# Minibinder mutations against an anti-sigma factor antagonist

The target is an anti-sigma factor antagonist from a Poribacteria bacterium.

Target sequence: MLMDDLVINERRIDGITVVELEGDLDAFTVQEVRCRLNEMIEEGINRIVLNFSKLRYINSTSIGVLVGRLRRIRERGGDMVLAELNPRVNRIITLVGGRRLFRIFDTERRAIEELSNLTGKGEMSGKTEDD

Starting minibinder: SPELKREIKRLKREYYAAKREFAATGGSDTEEILDELDSPVAAAIARGNLEVLIRVLRRAIKVLRRLTARRRARQ

The two are predicted to dock like this:
Amino acid sequence: MLMDDLVINERRIDGITVVELEGDLDAFTVQEVRCRLNEMIEEGINRIVLNFSKLRYINSTSIGVLVGRLRRIRERGGDMVLAELNPRVNRIITLVGGRRLFRIFDTERRAIEELSNLTGKGEMSGKTEDD
Amino acid sequence: SPELKREIKRLKREYYAAKREFAATGGSDTEEILDELDSPVAAAIARGNLEVLIRVLRRAIKVLRRLTARRRARQ
Repeated sequence: MLMDDLVINERRIDGITVVELEGDLDAFTVQEVRCRLNEMIEEGINRIVLNFSKLRYINSTSIGVLVGRLRRIRERGGDMVLAELNPRVNRIITLVGGRRLFRIFDTERRAIEELSNLTGKGEMSGKTEDD
Repeated sequence: SPELKREIKRLKREYYAAKREFAATGGSDTEEILDELDSPVAAAIARGNLEVLIRVLRRAIKVLRRLTARRRARQ
């Protein structure tokens, strides 16, 4: 049962939305995430942390879906960042070039701090934890 | 196995019906979602493993039905 479904948990912290994903992201499970992110964007939410601490696996299709949402969010002056990747997920994202696209932080706290400071420098391409 | 092939035939009909119902909701990303779900279905057909194909079809149908319900709830 849990292997067939992804669990999506959401929280708001000081204008930042945190989306925690538990399970595996593949062509099947990512569609609900796509739809929920689309809804958030339509609602005006444009500062999002994807917390991957409970994400065991991600495939290239799922990364592509997330990149599509990232582009929409950045068009609105926001950002969607990743946090707390395990080594396997980190390797996969690195192999497909995702580190050039997403800003990635080792902790949710650092990710939230970065998004709280977005207002003056939203144009900089971020790929370091110091960003 | 004749029973597995019969189940696959039923699931394929169900899958195409679920795709039509989802497409009828008219939301954004419809074609992208359908293409992304079709890919593992096509791969499973090419592999020829009947149990894998059944599992993949059931997952794809479940996803389409949930997305259809989600879109209808927001309309």

Every structure and outcome here is a computed prediction, untested by experiment.

## 1. Ser28Tyr + Ile33Tyr

Binder Ser28, in a loop, grazes target Asn38, while Ile33 on helix 2 rests against target Gln31 and Arg34. Looking at this pair, the predicted binding verdict is strongly unfavorable. The binder cannot be placed reliably. Two added rings may crowd the interface, but either could be responsible. The starting design remains the current lead.

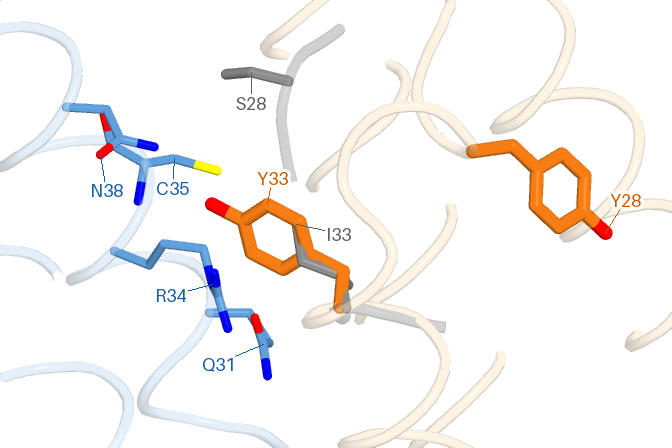
Ile33Tyr and Ser28Tyr laid onto the earlier pose near target Gln31, Arg34, Cys35 and Asn38, with old side chains gray, new ones orange and target residues blue. Each close-up shows one of several predicted models, with close polar atoms joined by dashes; the discussion ignores those that don't recur across predictions.

## 2. Arg71Leu

Binder Arg71, on helix 3, has no lasting contact with the target. According to the prediction, the variant binds about as well as the current lead. Leucine finds no partner either, which probably explains the indifference, and Arg71 stays.

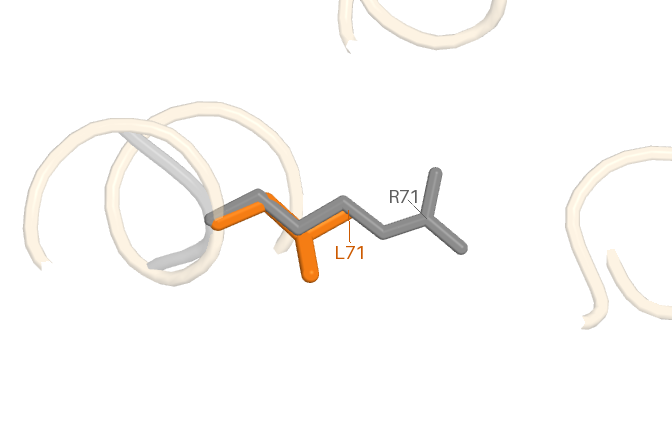
Arg71Leu, with no target residue close enough to draw.

## 3. Ala60Lys + Arg70Ile

On binder helix 3, Ala60 brushes target Phe28. Arg70 forms salt bridges with target Glu32 and Glu39 and lies against Cys35, though close to the like-charged Arg36. This pair is predicted to hurt binding badly and is dropped. No dependable complex emerges. Isoleucine cannot form those salt bridges, and lysine may fit poorly beside the aromatic ring; the effects cannot be separated.

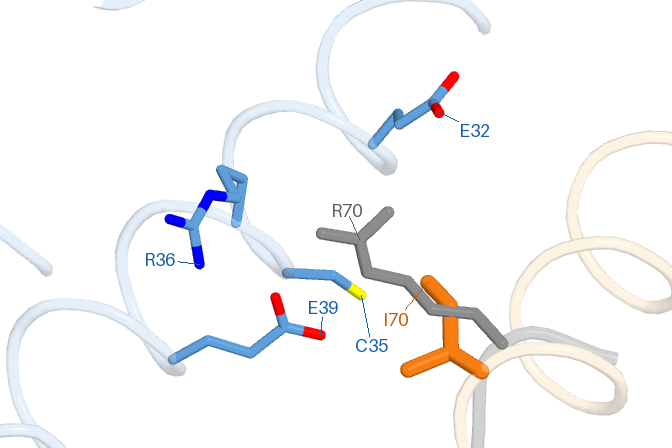
Arg70Ile laid onto the earlier pose, with target Glu32, Cys35, Arg36 and Glu39.

## 4. Ile33Gln + Pro40Lys

Both sites are on binder helix 2, Ile33 against target Gln31 and Arg34, and Pro40 against Ala27 and Phe28. The predicted verdict is heavily unfavorable, so the current lead stands. The binder docks differently, and neither new residue holds a target contact. Making both nonpolar contact points polar plausibly undermines the original arrangement.

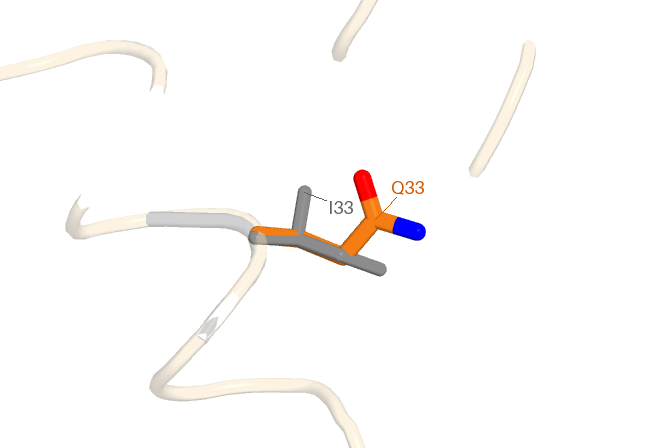
Ile33Gln, with the old binder laid onto the new pose and no target residue near enough to draw.

## 5. Leu37Thr

Binder Leu37, on helix 2, leans on target Phe28. According to the prediction, the threonine variant binds far worse than the current lead and is discarded. Its position on the target becomes uncertain. Threonine is shorter, more polar and less comfortable in a helix, so it probably cannot cover the ring as leucine does.

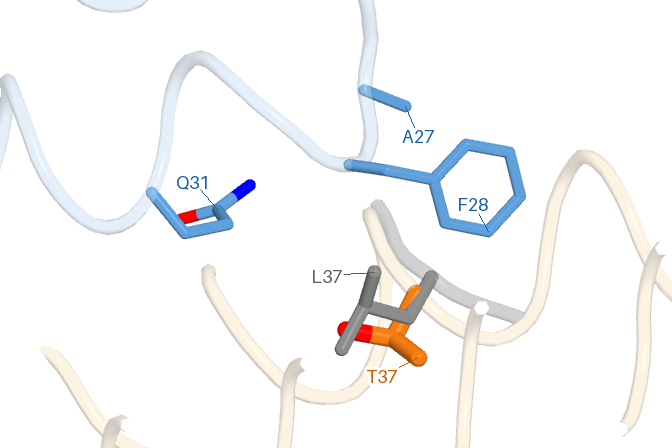
Leu37Thr laid onto the earlier pose, with target Ala27, Phe28 and Gln31.

## 6. Ile33Leu

Here binder Ile33, which meets target Gln31 and Arg34, is exchanged for its isomer. The swap is predicted to hurt binding severely, and isoleucine stays. No trustworthy docking is found. Size and hydrophobicity are essentially unchanged, which points to shape: leucine branches one carbon farther from the backbone.

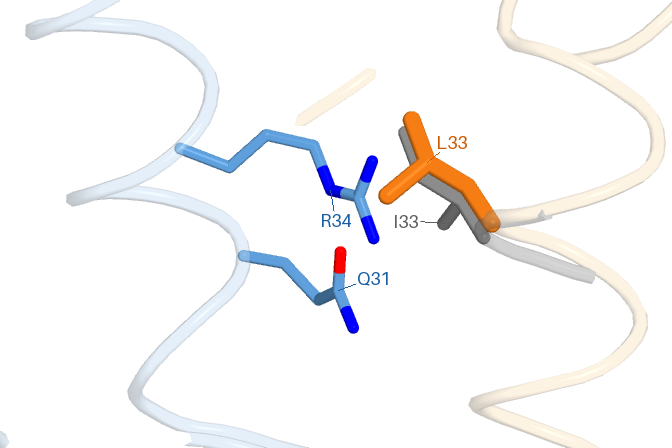
Ile33Leu laid onto the earlier pose, with target Gln31 and Arg34.

## 7. Thr30Ala + Arg70Trp

Binder Thr30, on helix 2, makes no steady contact, while Arg70 bridges target Glu32 and Glu39, touches Cys35 and sits near Arg36. Looking at these two, the predicted verdict is favorable, and both enter the current lead.

Trp70 lies across target Cys35, Arg36 and Glu39 and hydrogen bonds to Glu39, while Ala30 stays out of contact. Elsewhere, binder Ala60 settles against target Phe28, and binder Asp29 loses its salt bridge to target Arg69. A broad ring that removes the repulsion with Arg36 is a plausible explanation, although Thr30Ala may contribute.

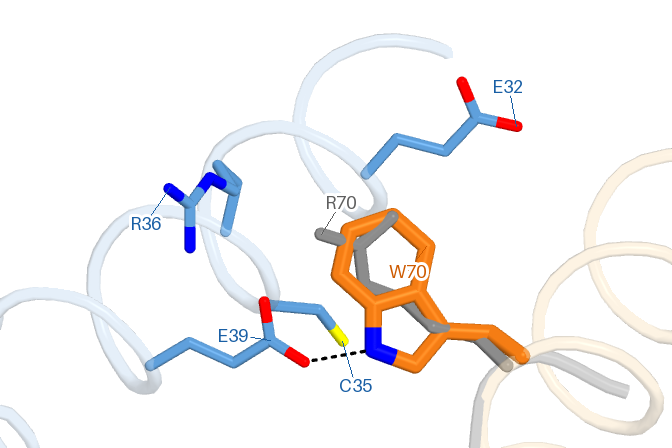
Arg70Trp with target Glu32, Cys35, Arg36 and Glu39.

## 8. Arg59Leu + Trp70Tyr

Binder Arg59, on helix 3, pairs with target Asp5 and Asp26 and lies along Phe28; Trp70 covers target Cys35, Arg36 and Glu39. According to the prediction, this variant binds far worse than the current lead, and neither mutation is kept. The binder adopts another pose, with both new residues out of steady contact. Losing a charge and shrinking the ring may together loosen helix 3.

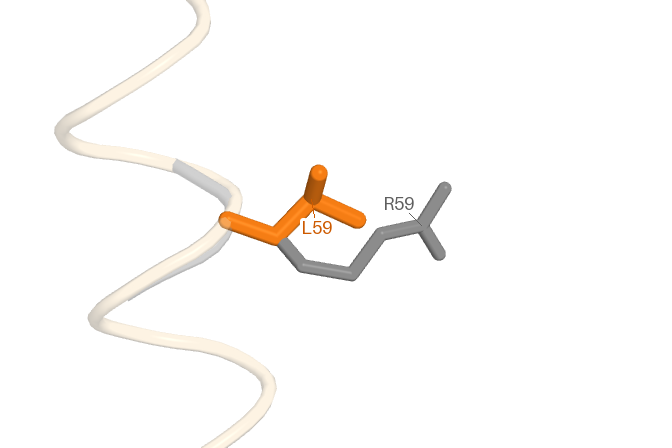
Arg59Leu, with the old binder laid onto the new pose and no target residue within drawing range.

## 9. Lys62Asp + Arg66Asn

On binder helix 3, Lys62 forms a salt bridge with target Asp4, and Arg66 with target Glu32. These mutations are predicted to do great harm to binding and are set aside. Neither replacement engages the target. Binder Arg59 picks up target Asp4, while binder Ala60 leaves target Phe28. This acidic surface probably needs long, positive partners, and aspartate offers the opposite charge.

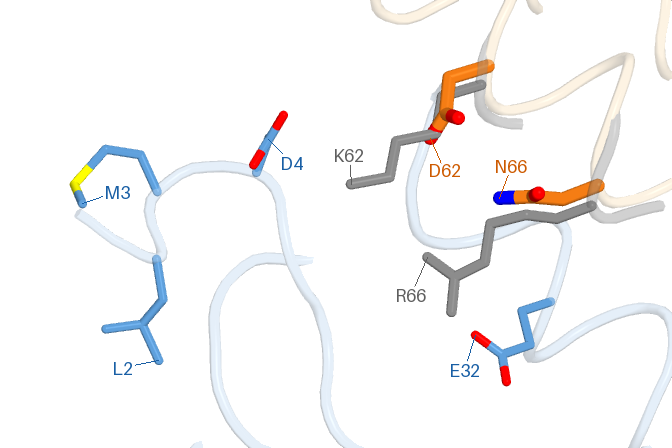
Arg66Asn and Lys62Asp with target Leu2, Met3, Asp4 and Glu32.

## 10. Ile33Leu

This mutation returns, now alongside Ala30 and Trp70, with binder Ile33 still against target Gln31 and Arg34. The predicted verdict is strongly unfavorable, and the current lead is unchanged. Leucine touches the same target residues. Binder Asp29 regains target Arg69 and binder Pro40 meets target Ala27, while binder Val63 loses target Gln31. These shifts hardly explain so large a drop, but the repeat suggests that branching matters here.

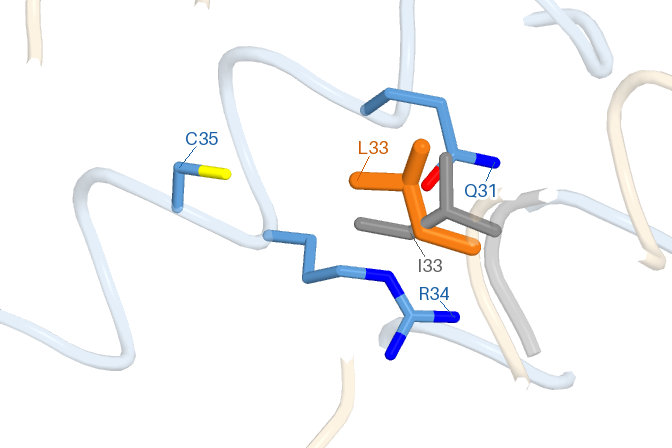
Ile33Leu with target Gln31, Arg34 and Cys35.

## 11. Glu32Pro + Ile33Phe

Binder Glu32, on helix 2, forms a salt bridge with target Arg34, which the neighboring Ile33 also touches, along with Gln31. According to the prediction, the variant binds far worse than the current lead and is not retained. It has no well-defined binding mode. Proline removes the charge and could distort the helix, while phenylalanine may be too bulky.

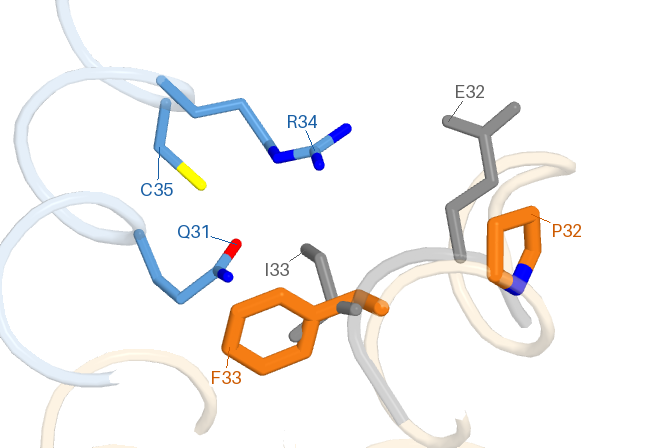
Ile33Phe and Glu32Pro laid onto the earlier pose, with target Gln31, Arg34 and Cys35.

## 12. Pro40Leu

Binder Pro40, on helix 2, touches target Phe28. Leucine here is predicted to help binding and joins the current lead.

Leu40 reaches both target Ala27 and Phe28. Binder Ser28 gains a hydrogen bond to target Glu42, and binder Asp29 and Glu32 settle against target Asn38 and Arg34, respectively. Meanwhile, binder Asp29 loses its salt bridge to target Arg34, and binder Glu36 and Val63 let go of target Gln31. Better coverage of the nonpolar patch may be the reason, or simply relief from a proline in the helix.

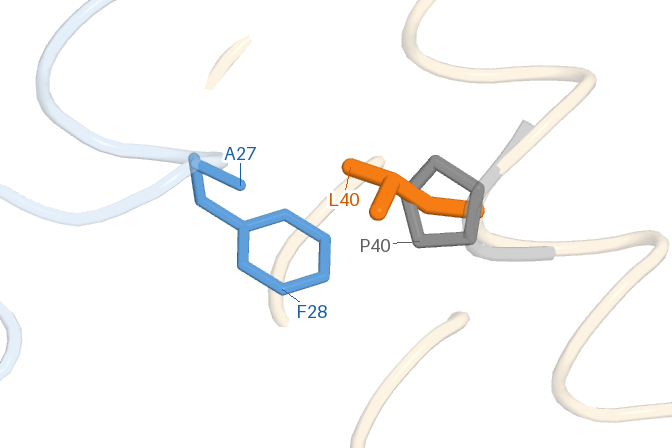
Pro40Leu with target Ala27 and Phe28, the old binder laid onto the new pose.

## 13. Ile33Val + Asp35Ser

Binder Ile33 now touches target Gln31, Arg34 and Cys35, while binder Asp35, on the same helix, has no regular partner. Looking at this combination, the predicted verdict is favorable, and both mutations are carried forward.

Val33 touches only target Gln31, Ser35 touches nothing steadily, and binder Ser28 loses its bond to target Glu42. The contacts do not explain the gain. Valine keeps isoleucine's beta branch with less bulk and may fit more easily, but removing a negative charge could also matter.

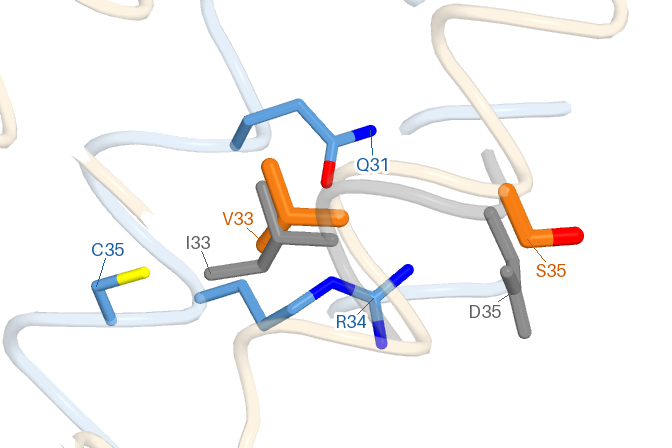
Ile33Val and Asp35Ser with target Gln31, Arg34 and Cys35.

## 14. Val56Leu + Trp70Tyr

On binder helix 3, Val56 touches target Phe28, and Trp70 spans target Cys35, Arg36 and Glu39. According to the prediction, the variant binds worse than the current lead, which stays in place. Leu56 still meets Phe28 and binder Ser28 regains target Glu42, but Tyr70 retains only Arg36. The smaller ring is the likelier cause, though it is not tested alone.

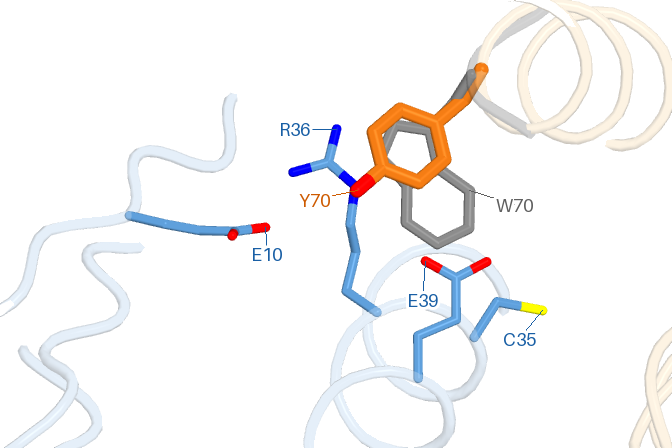
Trp70Tyr with target Glu10, Cys35, Arg36 and Glu39.

## 15. Arg59Leu

Binder Arg59, now mutated on its own, pairs with target Asp26 and lies against Phe28. The change is predicted to hurt binding greatly and is rejected. The complex can no longer be modelled with confidence. Arginine probably does double duty, laying its stem along the ring and its charge by the aspartate, whereas leucine offers only nonpolar surface.

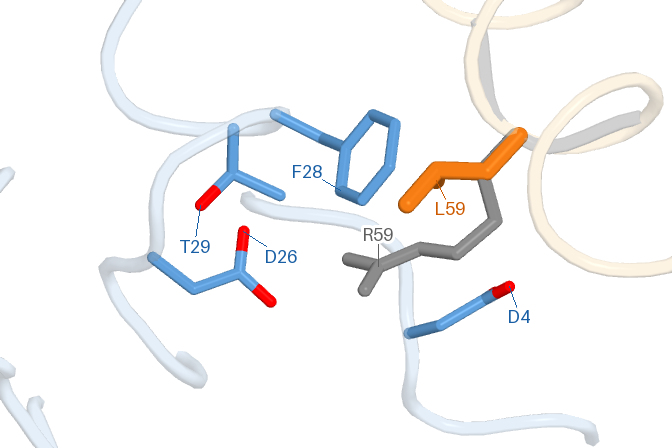
Arg59Leu laid onto the earlier pose, with target Asp4, Asp26, Phe28 and Thr29.

## 16. Leu40Asn + Leu67Ile

Binder Leu40 covers target Ala27 and Phe28, and Leu67, on helix 3, meets target Gln31, Glu32 and Cys35. The predicted verdict is neutral, so the current lead keeps both leucines. Asn40 retains Phe28, and Ile67 keeps leucine's partners. Target Cys35 gains contact with binder Phe22 and loses it with binder Trp70. Unless the mutations offset each other, position 40 tolerates a polar residue, hinting that removing proline supplied part of the earlier gain.

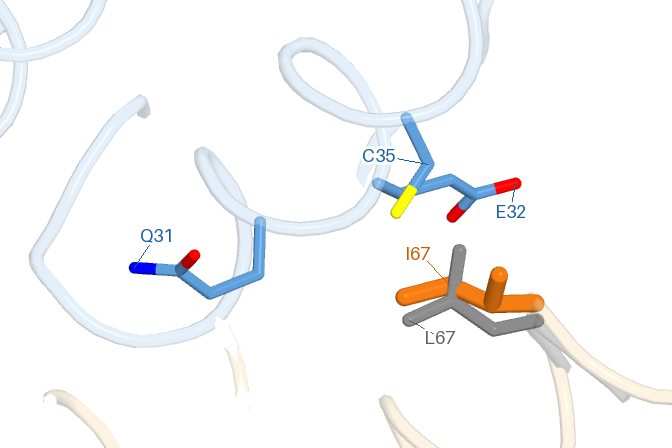
Leu67Ile with target Gln31, Glu32 and Cys35.

## 17. Glu32Met + Leu37Ala

Binder Glu32 pairs with target Arg34, and binder Leu37 rests on target Phe28. According to the prediction, this variant binds far worse than the current lead and is dropped. No credible placement is found. Methionine cannot form the salt bridge, and alanine probably leaves the ring underpacked, echoing Leu37Thr; the share of each is unknown.

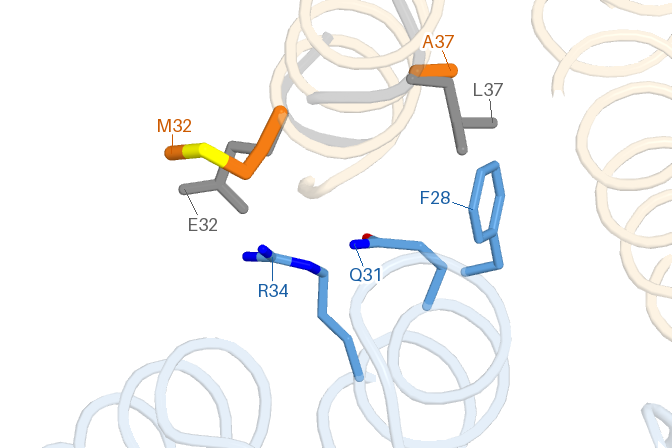
Glu32Met and Leu37Ala laid onto the earlier pose, with target Phe28, Gln31 and Arg34.

## What the predictions favor

The best overall is design 13, carrying Thr30Ala + Ile33Val + Asp35Ser + Pro40Leu + Arg70Trp. It is predicted to bind far better than the start, with a confidently modelled interface.

Final minibinder: SPELKREIKRLKREYYAAKREFAATGGSDAEEVLSELDSLVAAAIARGNLEVLIRVLRRAIKVLRRLTAWRRARQ

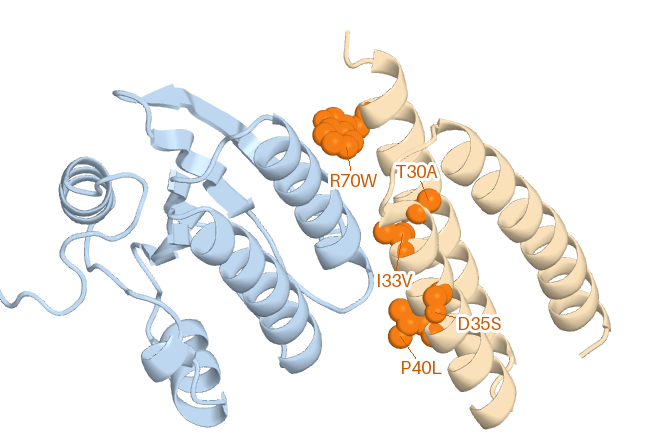
The whole final complex, with the target pale blue, the binder pale orange and side chains that differ from the start as orange spheres.

The predictions favor a largely nonpolar cradle around target Phe28, built from binder Leu37, Leu40, Val56, Val63 and the stem of Arg59. Position 37 prefers leucine to shorter residues, while position 40 is more forgiving and does better with leucine than proline. Against target Gln31, binder position 33 suits a compact, beta-branched side chain. Farther along that target helix, binder Leu67 meets Gln31, Glu32 and Cys35, and the best designs lay tryptophan at position 70 over Cys35, Arg36 and Glu39.

Complementary charges surround these contacts. Binder Arg59, Lys62 and Arg66 pair with target Asp26, Asp4 and Asp5, and Glu32, respectively, with the evidence clearest for Arg59. Binder Arg74 and the initially idle Arg71 reach target Glu39. On helix 2, binder Glu32 pairs with target Arg34, and Asp29 hydrogen bonds to target Asn38.

The predictions argue most directly against leucine at binder positions 33 or 59 and threonine at 37. On evidence from paired mutations only, they also discourage aromatics or glutamine at 33, tyrosine or isoleucine at 70, and giving up the charges at 32, 62 and 66.